Client: The target is a DNA-binding MarR family transcriptional regulator from Actinomycetes.

Target sequence: MISAADLPAPGIVDPGADPATEAWQRIRAIAHNPAAMAAFHRLVHDTGLPLAALRALLVLPVDEAIPMRDLARRLRCDTSYVTSLVDTLEKHGLASRQAHATDRRIKVIVLTPTGRRMARRAQIADNTPPEVFAQLTAREVTALRDLLRKIGAETA

Starting nanobody, numbered sequentially: QWQLVESGGGLVQAGGSLRLSCTASGFTVSGHTMGWYRQTAGNEREWVAFILSNGDPVFADSVKGRFTISRDNAKNTVYLQMNSLKPEDTAVYYCAADDDGSVDFDQEVKTYWGQGTPVTVSS

Computed backbone of the complex, before any changes:
Amino acid sequence: MISAADLPAPGIVDPGADPATEAWQRIRAIAHNPAAMAAFHRLVHDTGLPLAALRALLVLPVDEAIPMRDLARRLRCDTSYVTSLVDTLEKHGLASRQAHATDRRIKVIVLTPTGRRMARRAQIADNTPPEVFAQLTAREVTALRDLLRKIGAETA
Amino acid sequence: QWQLVESGGGLVQAGGSLRLSCTASGFTVSGHTMGWYRQTAGNEREWVAFILSNGDPVFADSVKGRFTISRDNAKNTVYLQMNSLKPEDTAVYYCAADDDGSVDFDQEVKTYWGQGTPVTVSS
Repeated sequence: MISAADLPAPGIVDPGADPATEAWQRIRAIAHNPAAMAAFHRLVHDTGLPLAALRALLVLPVDEAIPMRDLARRLRCDTSYVTSLVDTLEKHGLASRQAHATDRRIKVIVLTPTGRRMARRAQIADNTPPEVFAQLTAREVTALRDLLRKIGAETA
Repeated sequence: QWQLVESGGGLVQAGGSLRLSCTASGFTVSGHTMGWYRQTAGNEREWVAFILSNGDPVFADSVKGRFTISRDNAKNTVYLQMNSLKPEDTAVYYCAADDDGSVDFDQEVKTYWGQGTPVTVSS
């Protein structure tokens, strides 16, 4: 019988584990390391915008207006939270409520020009690999990507 | 090379109307978000209205209900119809387009600007 004392603490890497367990532990450690979000956190610092506002920009469409209810569905949250988030975006000049072009009873959210530029910056920051990837050669990065494609395609 | 040329500015009395035009070259206006900014002396440019790539218009609160925006794809031109003009609308009006397709690792989205067309609204 394996007791709780024999299990590694969450987030610890055990080099003695079998290869699949160790690989999982190392992936988890990289993903949970604050360095994995360093570029995004620098953007938060540089802009002074709330983290929640910058993360909301990642889900808003850049080139179209979205109804408030659809945004709530994408974020899997209630409309009162969406309202608060949109208020924050409007306060910082990143988004604007508008009437829907063909049904003026529907409120939609659209990014302002400033919001569009910030959303692109947020996307770039969100897609910046952590510096630990620089330890791999180009060939090793390609191999890693191909392995992750194999796993990810089967779990989609 | 992307270029934007504005026209249609001038002097008008309060309550009057003007129509600004922005003709693009080097790209097609369809499929791009384009818009109008204005600038008063000593202040930063502020956005006024833009048309989304799908054709939907967006307006700043200060102009809602008074301004409309449209696109003529055959002429490669975007129009700003300004009605019920107020002295506060006095500014240099600039057409702008974002080159969203050129965003890369180390660069921001580049915005292309017209030369500006002055609008003066007298009381």

Consultant: Every structure, gain, loss and tie discussed here is a computational estimate, not a measurement.

Client: The first design combines F50V and L52Y in the binder's CDR2. How does it fare?

Consultant: Predicted affinity is essentially unchanged. V50 keeps phenylalanine's contact with target P113 but loses T112. Y52 still touches target V110, trades E64 for D63 and R116, and hydrogen-bonds to the L111 backbone. Gains may offset losses, though neither mutation is isolated. The starting design remains the parent, the best so far on which the next is built.

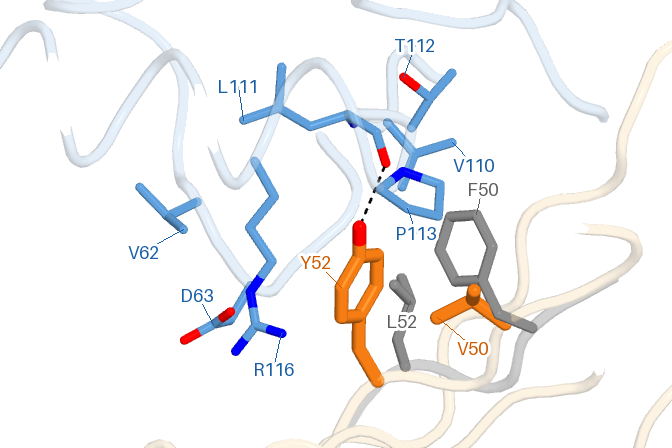
L52Y and F50V near target V110, L111, T112 and P113, with old side chains gray, new ones orange and target residues blue. Only one of the repeated predictions is pictured each time, with dashes for its possible hydrogen bonds; the text follows the consensus of the predictions, so the two can differ.

Client: What about V58G, also in CDR2?

Consultant: It is inferior by the score, so the parent stays. V58 rests against target Q98 and V110. Glycine presumably gives up that packing and loosens the backbone, but there is no reliable model of the complex to confirm it.

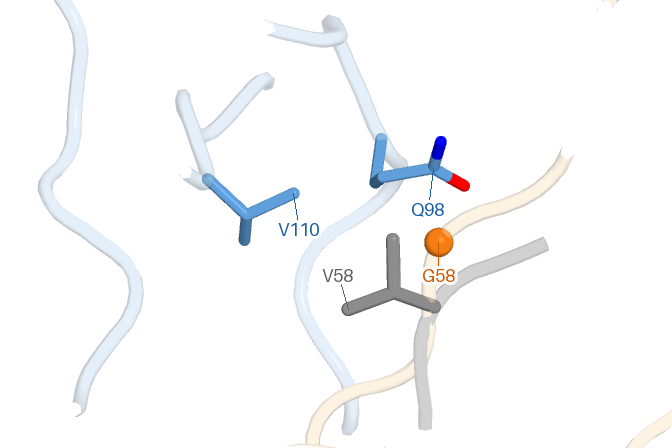
V58G beside target Q98 and V110.

Client: And N54S in the same loop?

Consultant: Predicted affinity is higher, and this becomes the parent. Asparagine only grazes target D63 and E64. Serine packs against E64 and hydrogen-bonds to the D63 backbone through both its own backbone and its side chain. Binder D56 also gains packing and a hydrogen bond with target A65. The smaller residue may let the two loops settle closer together.

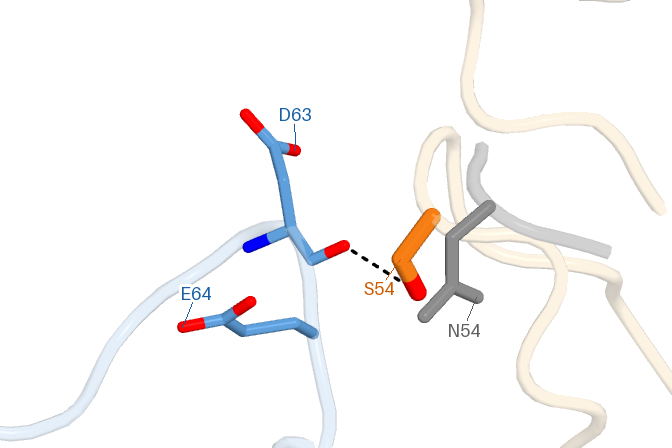
N54S beside target D63 and E64.

Client: What does D98F do in CDR3?

Consultant: It is far inferior by the score and is dropped. In the parent, D98 forms salt bridges with R116 and R117 on a target helix. The mutant's placement is uncertain, but phenylalanine cannot pair with those positive charges, a likely reason for the loss.

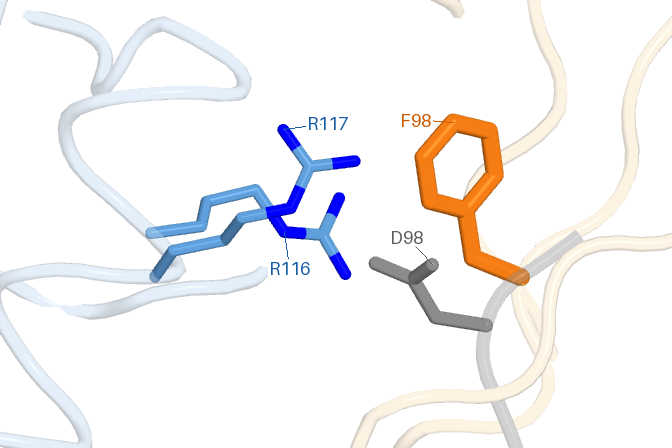
D98F with target R116 and R117.

Client: Back in CDR2, how does S53K compare?

Consultant: Predicted affinity is much higher, so the parent now carries S53K and N54S. Serine hardly reaches target D63, whereas lysine lies against it and forms a salt bridge. A long, positive side chain seems well suited to this acidic loop. Meanwhile, target R120 exchanges a salt bridge with binder D100 for a hydrogen bond to the backbone of binder Q107.

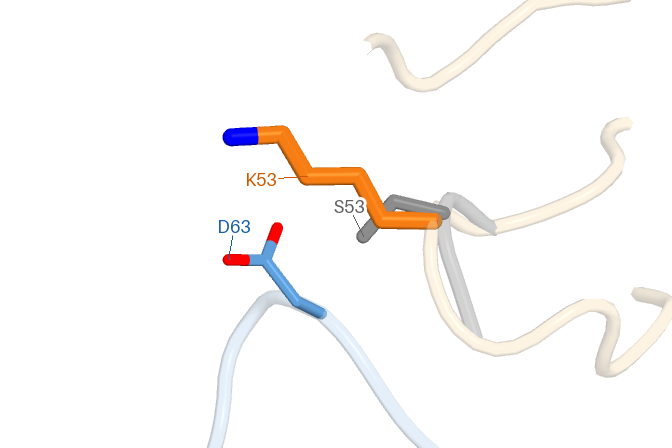
S53K next to target D63.

Client: Suppose F59Y in CDR2 comes with E108H in CDR3?

Consultant: The pair is inferior by the score and is not kept. Either aromatic residue at 59 makes a backbone hydrogen bond to target Q98. E108 packs and forms a salt bridge with target R121, while histidine finds no lasting contact. That loss is the more visible explanation, but the two mutations cannot be separated here.

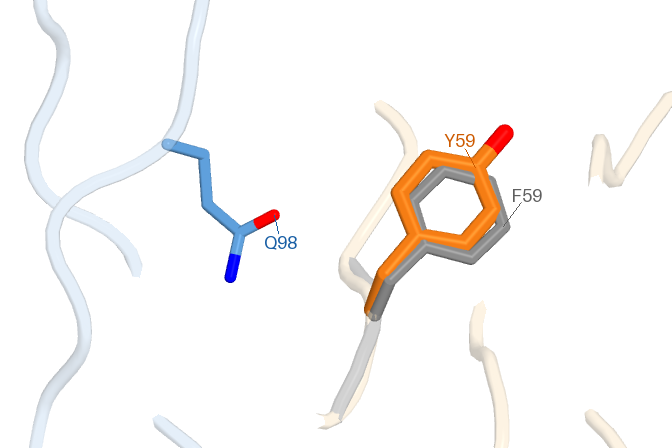
F59Y next to target Q98.

Client: What happens with S54G in CDR2?

Consultant: Predicted affinity is much lower, and serine stays. Glycine lacks the hydroxyl that bonds to the backbone of target D63, and its flexibility may unsettle the fit against E64. No dependable arrangement emerges for the mutant, so this remains an inference.

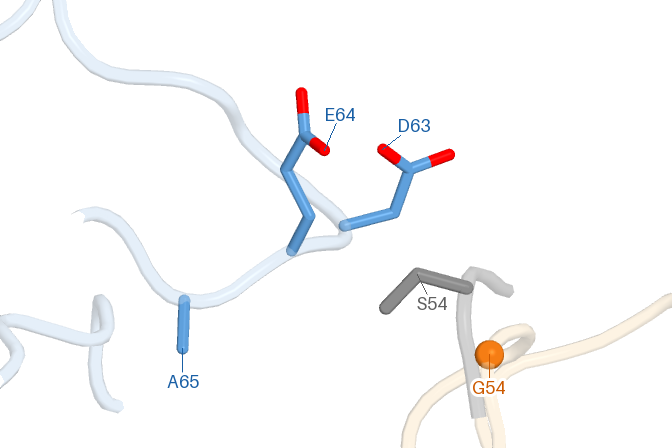
S54G with target D63, E64 and A65.

Client: And next door, K53V?

Consultant: This design is inferior to the parent by the score. Valine still touches target D63 but cannot form the salt bridge, suggesting that lysine's charge matters beyond simple contact. Hydrogen bonds from binder Y37 to target R117 and from binder Q107 to target R120 also disappear. K53 is retained.

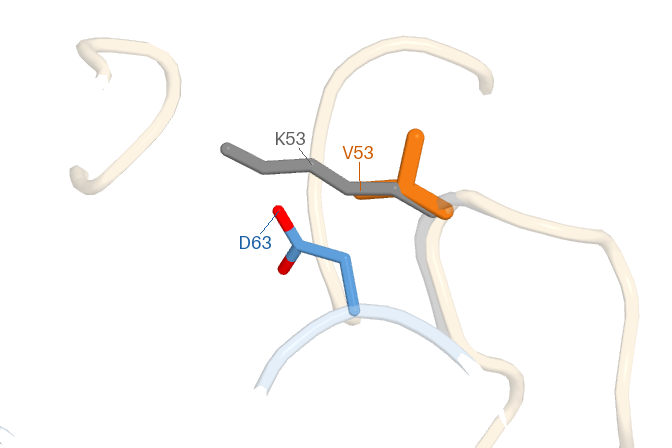
K53V beside target D63.

Client: How about D56Y in CDR2 together with F105Q in CDR3?

Consultant: They give much lower predicted affinity, and neither is kept. Y56 still touches target A65 and reaches V108, but its hydrogen bond moves from the backbone of target A65 to that of A99. Q105 loses phenylalanine's packing on target N127. The binder shifts, and its S54 lets go of target D63 and E64. New packing by binder Y37 and F50 apparently cannot compensate, and either mutation could be responsible.

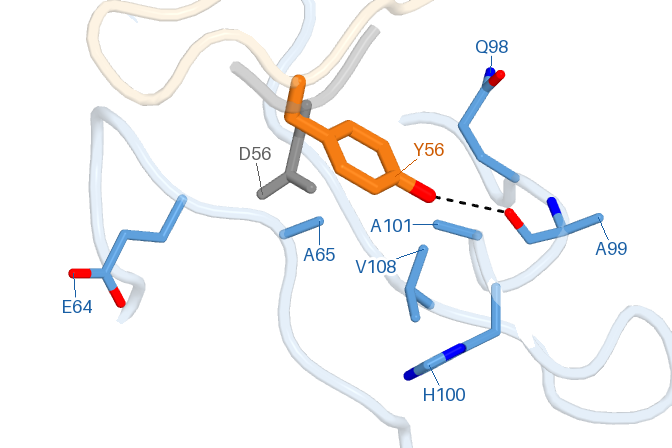
D56Y among target residues including A65, A99 and V108.

Client: What is the result for D98Y in CDR3?

Consultant: By the score it is far inferior, so aspartate stays. D98 pairs with target R116 in this parent, and the mutant cannot be placed with confidence. Tyrosine, like phenylalanine, removes the charge and adds bulk, and either change could hurt beside the arginine.

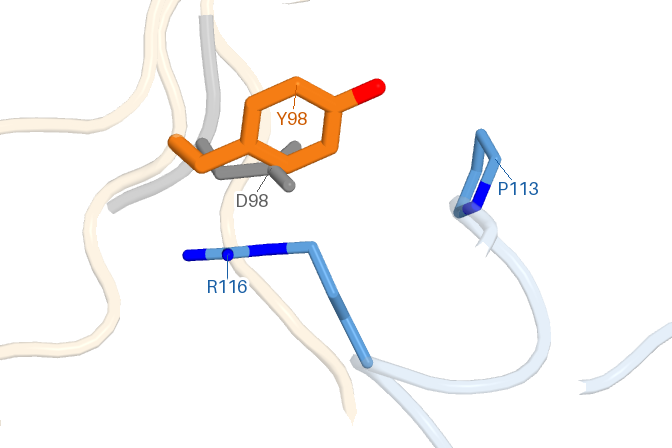
D98Y near target P113 and R116.

Client: And S54Y in CDR2?

Consultant: Predicted affinity is far lower, leaving the parent unchanged. Serine fits closely against target D63 and E64, where a large ring probably has no room to reproduce its hydrogen bonds. The modelled complex is too uncertain to show what tyrosine does instead.

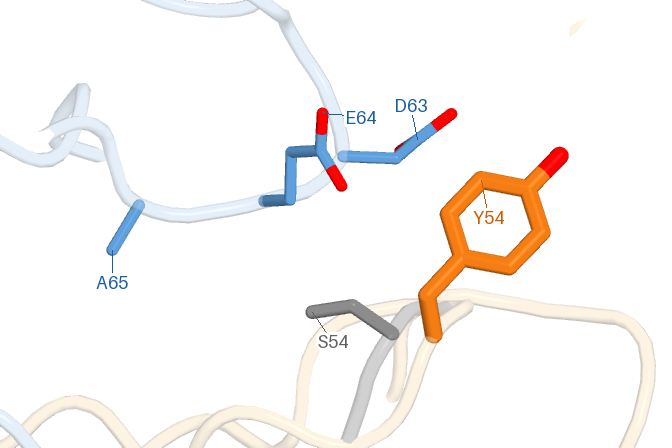
S54Y alongside target D63, E64 and A65.

Client: How does E108D in CDR3 fare?

Consultant: It is far inferior by the score and is discarded. Glutamate forms a salt bridge with target R121, whereas aspartate, one carbon shorter, rests against R117 instead. Binder Q107 also loses its bond to target R120. Negative charge alone seems insufficient without the reach.

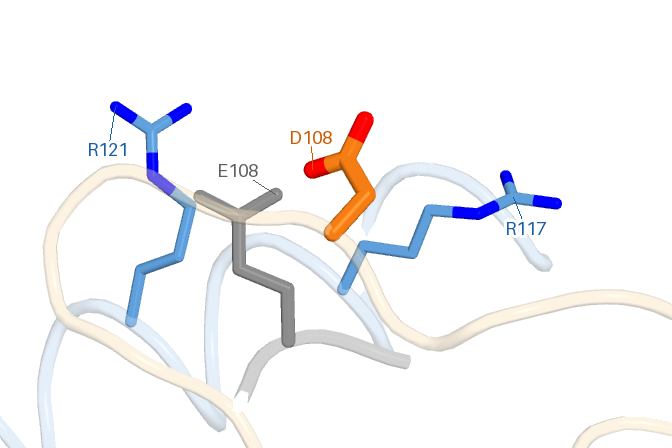
E108D near target R117 and R121, with the old binder overlaid on the new pose.

Client: What about L52F in CDR2?

Consultant: Predicted affinity is lower, so leucine remains. Phenylalanine keeps leucine's contacts with target D63 and E64 and adds V110 and R116. However, the backbone-to-backbone bond between binder S54 and target D63 is lost, as is the bond from binder Q107 to target R120. The ring may gain its packing at their expense.

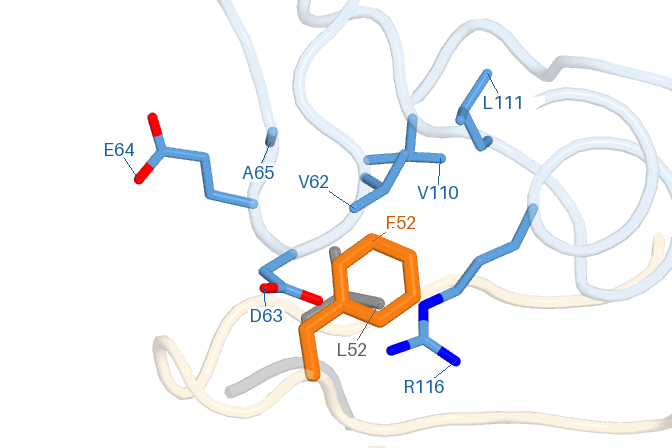
L52F amid target residues including D63, E64, V110 and R116.

Client: What if F59Y in CDR2 is paired with F105S in CDR3?

Consultant: That design is inferior by the score and is set aside. Y59 preserves the backbone bond to target Q98. F105 packs against target N127, while serine merely brushes I124, and binder Q107 again loses its bond to target R120. Lost aromatic packing is plausible as a cause, but F59Y is never seen alone and may contribute.

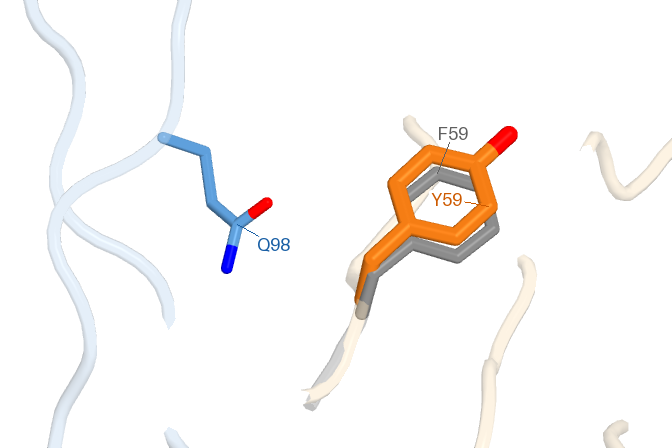
F59Y with target Q98.

Client: And T33S in CDR1 with S54P in CDR2?

Consultant: Predicted affinity is much lower, and the parent stands. There, T33 packs and hydrogen-bonds with target R116, and S54 bonds to target D63. The double mutant yields no trustworthy complex. Proline has neither a backbone NH nor a hydroxyl to donate, which makes it a suspect, though this design alone cannot assign blame.

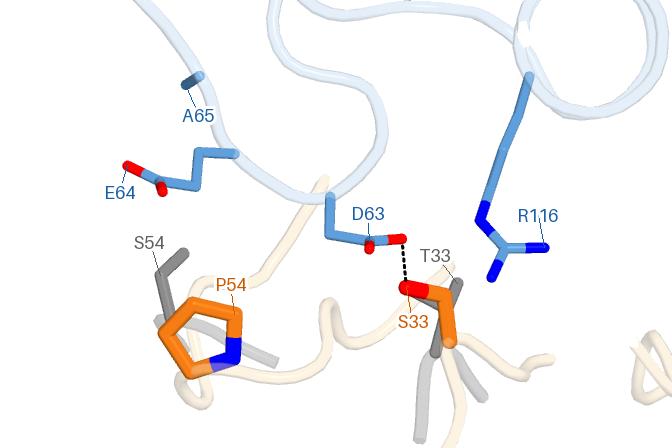
T33S and S54P with target D63, E64, A65 and R116.

Client: How does L52H in CDR2 compare?

Consultant: It is far inferior by the score and is not carried forward. Histidine keeps target D63, trades E64 for V110 and R116, and bonds to the L111 backbone. Binder K64 and Q107 lose their hydrogen bonds to target R97 and R120, respectively. Tyrosine makes the same local contacts in the tied first design, albeit with F50V and another parent, so those contacts do not explain the size of this drop.

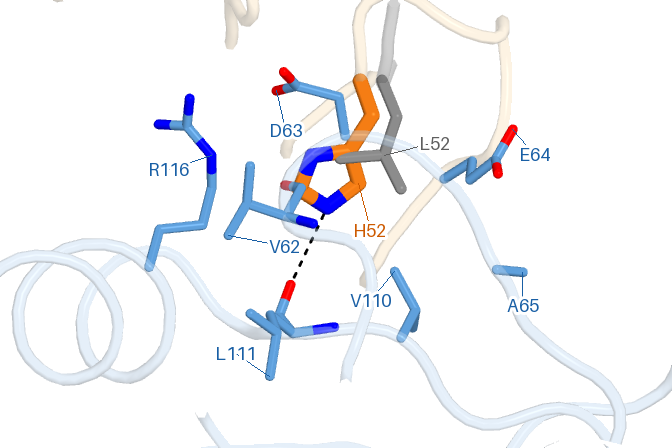
L52H near target D63, E64, V110, L111 and R116.

Client: What about T33S in CDR1 with V109I in CDR3?

Consultant: This design is superior by the score, and both mutations are kept. S33 retains the hydrogen bond to target R116 without threonine's packing. I109 lies against target R117 and R120, as valine does, and binder L52 gains contact with target V110. Isoleucine may fill the space along the arginines better, but neither mutation can take sole credit.

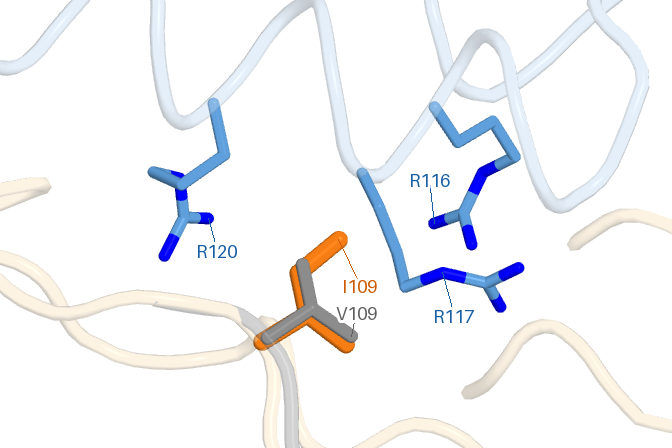
V109I with target R116, R117 and R120.

Client: Which design is best overall?

Consultant: The one carrying T33S, S53K, N54S and V109I. Its predicted affinity is much higher than the starting design's, and its interface is modelled with confidence.

Its sequence is: QWQLVESGGGLVQAGGSLRLSCTASGFTVSGHSMGWYRQTAGNEREWVAFILKSGDPVFADSVKGRFTISRDNAKNTVYLQMNSLKPEDTAVYYCAADDDGSVDFDQEIKTYWGQGTPVTVSS

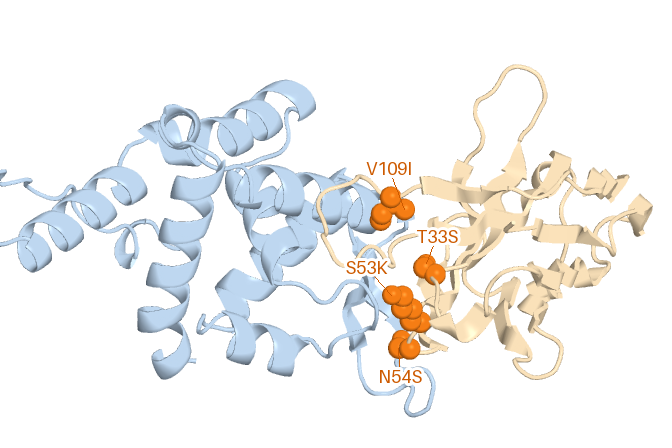
The whole final complex, with the target pale blue, the binder pale orange and side chains that differ from the start as orange spheres.

Client: So what does this target want from a binder?

Consultant: At the target's acidic loop, D63 to A65, the predictions favor a positive lysine at binder position 53 and a small, hydrogen-bonding serine at 54, supported by D56. They prefer leucine at 52 to phenylalanine or histidine, and valine at 58 to glycine. Binder W47 and F50 add packing around target P113.

Along the target's arginine-rich helix, they favor aspartate at binder position 98 for R116 and glutamate at 108 for R121, although the final model shows only packing for the latter pair. Binder S33 and Y37 hydrogen-bond to arginines here, while I109 and F105 supply nonpolar contact.

The predictions argue against aromatic residues at 98, a shorter acid at 108, loss of the charge at 53, and glycine, tyrosine or probably proline at 54. Extra packing does not appear to pay when it costs the hydrogen bonds between binder S54 and the target loop.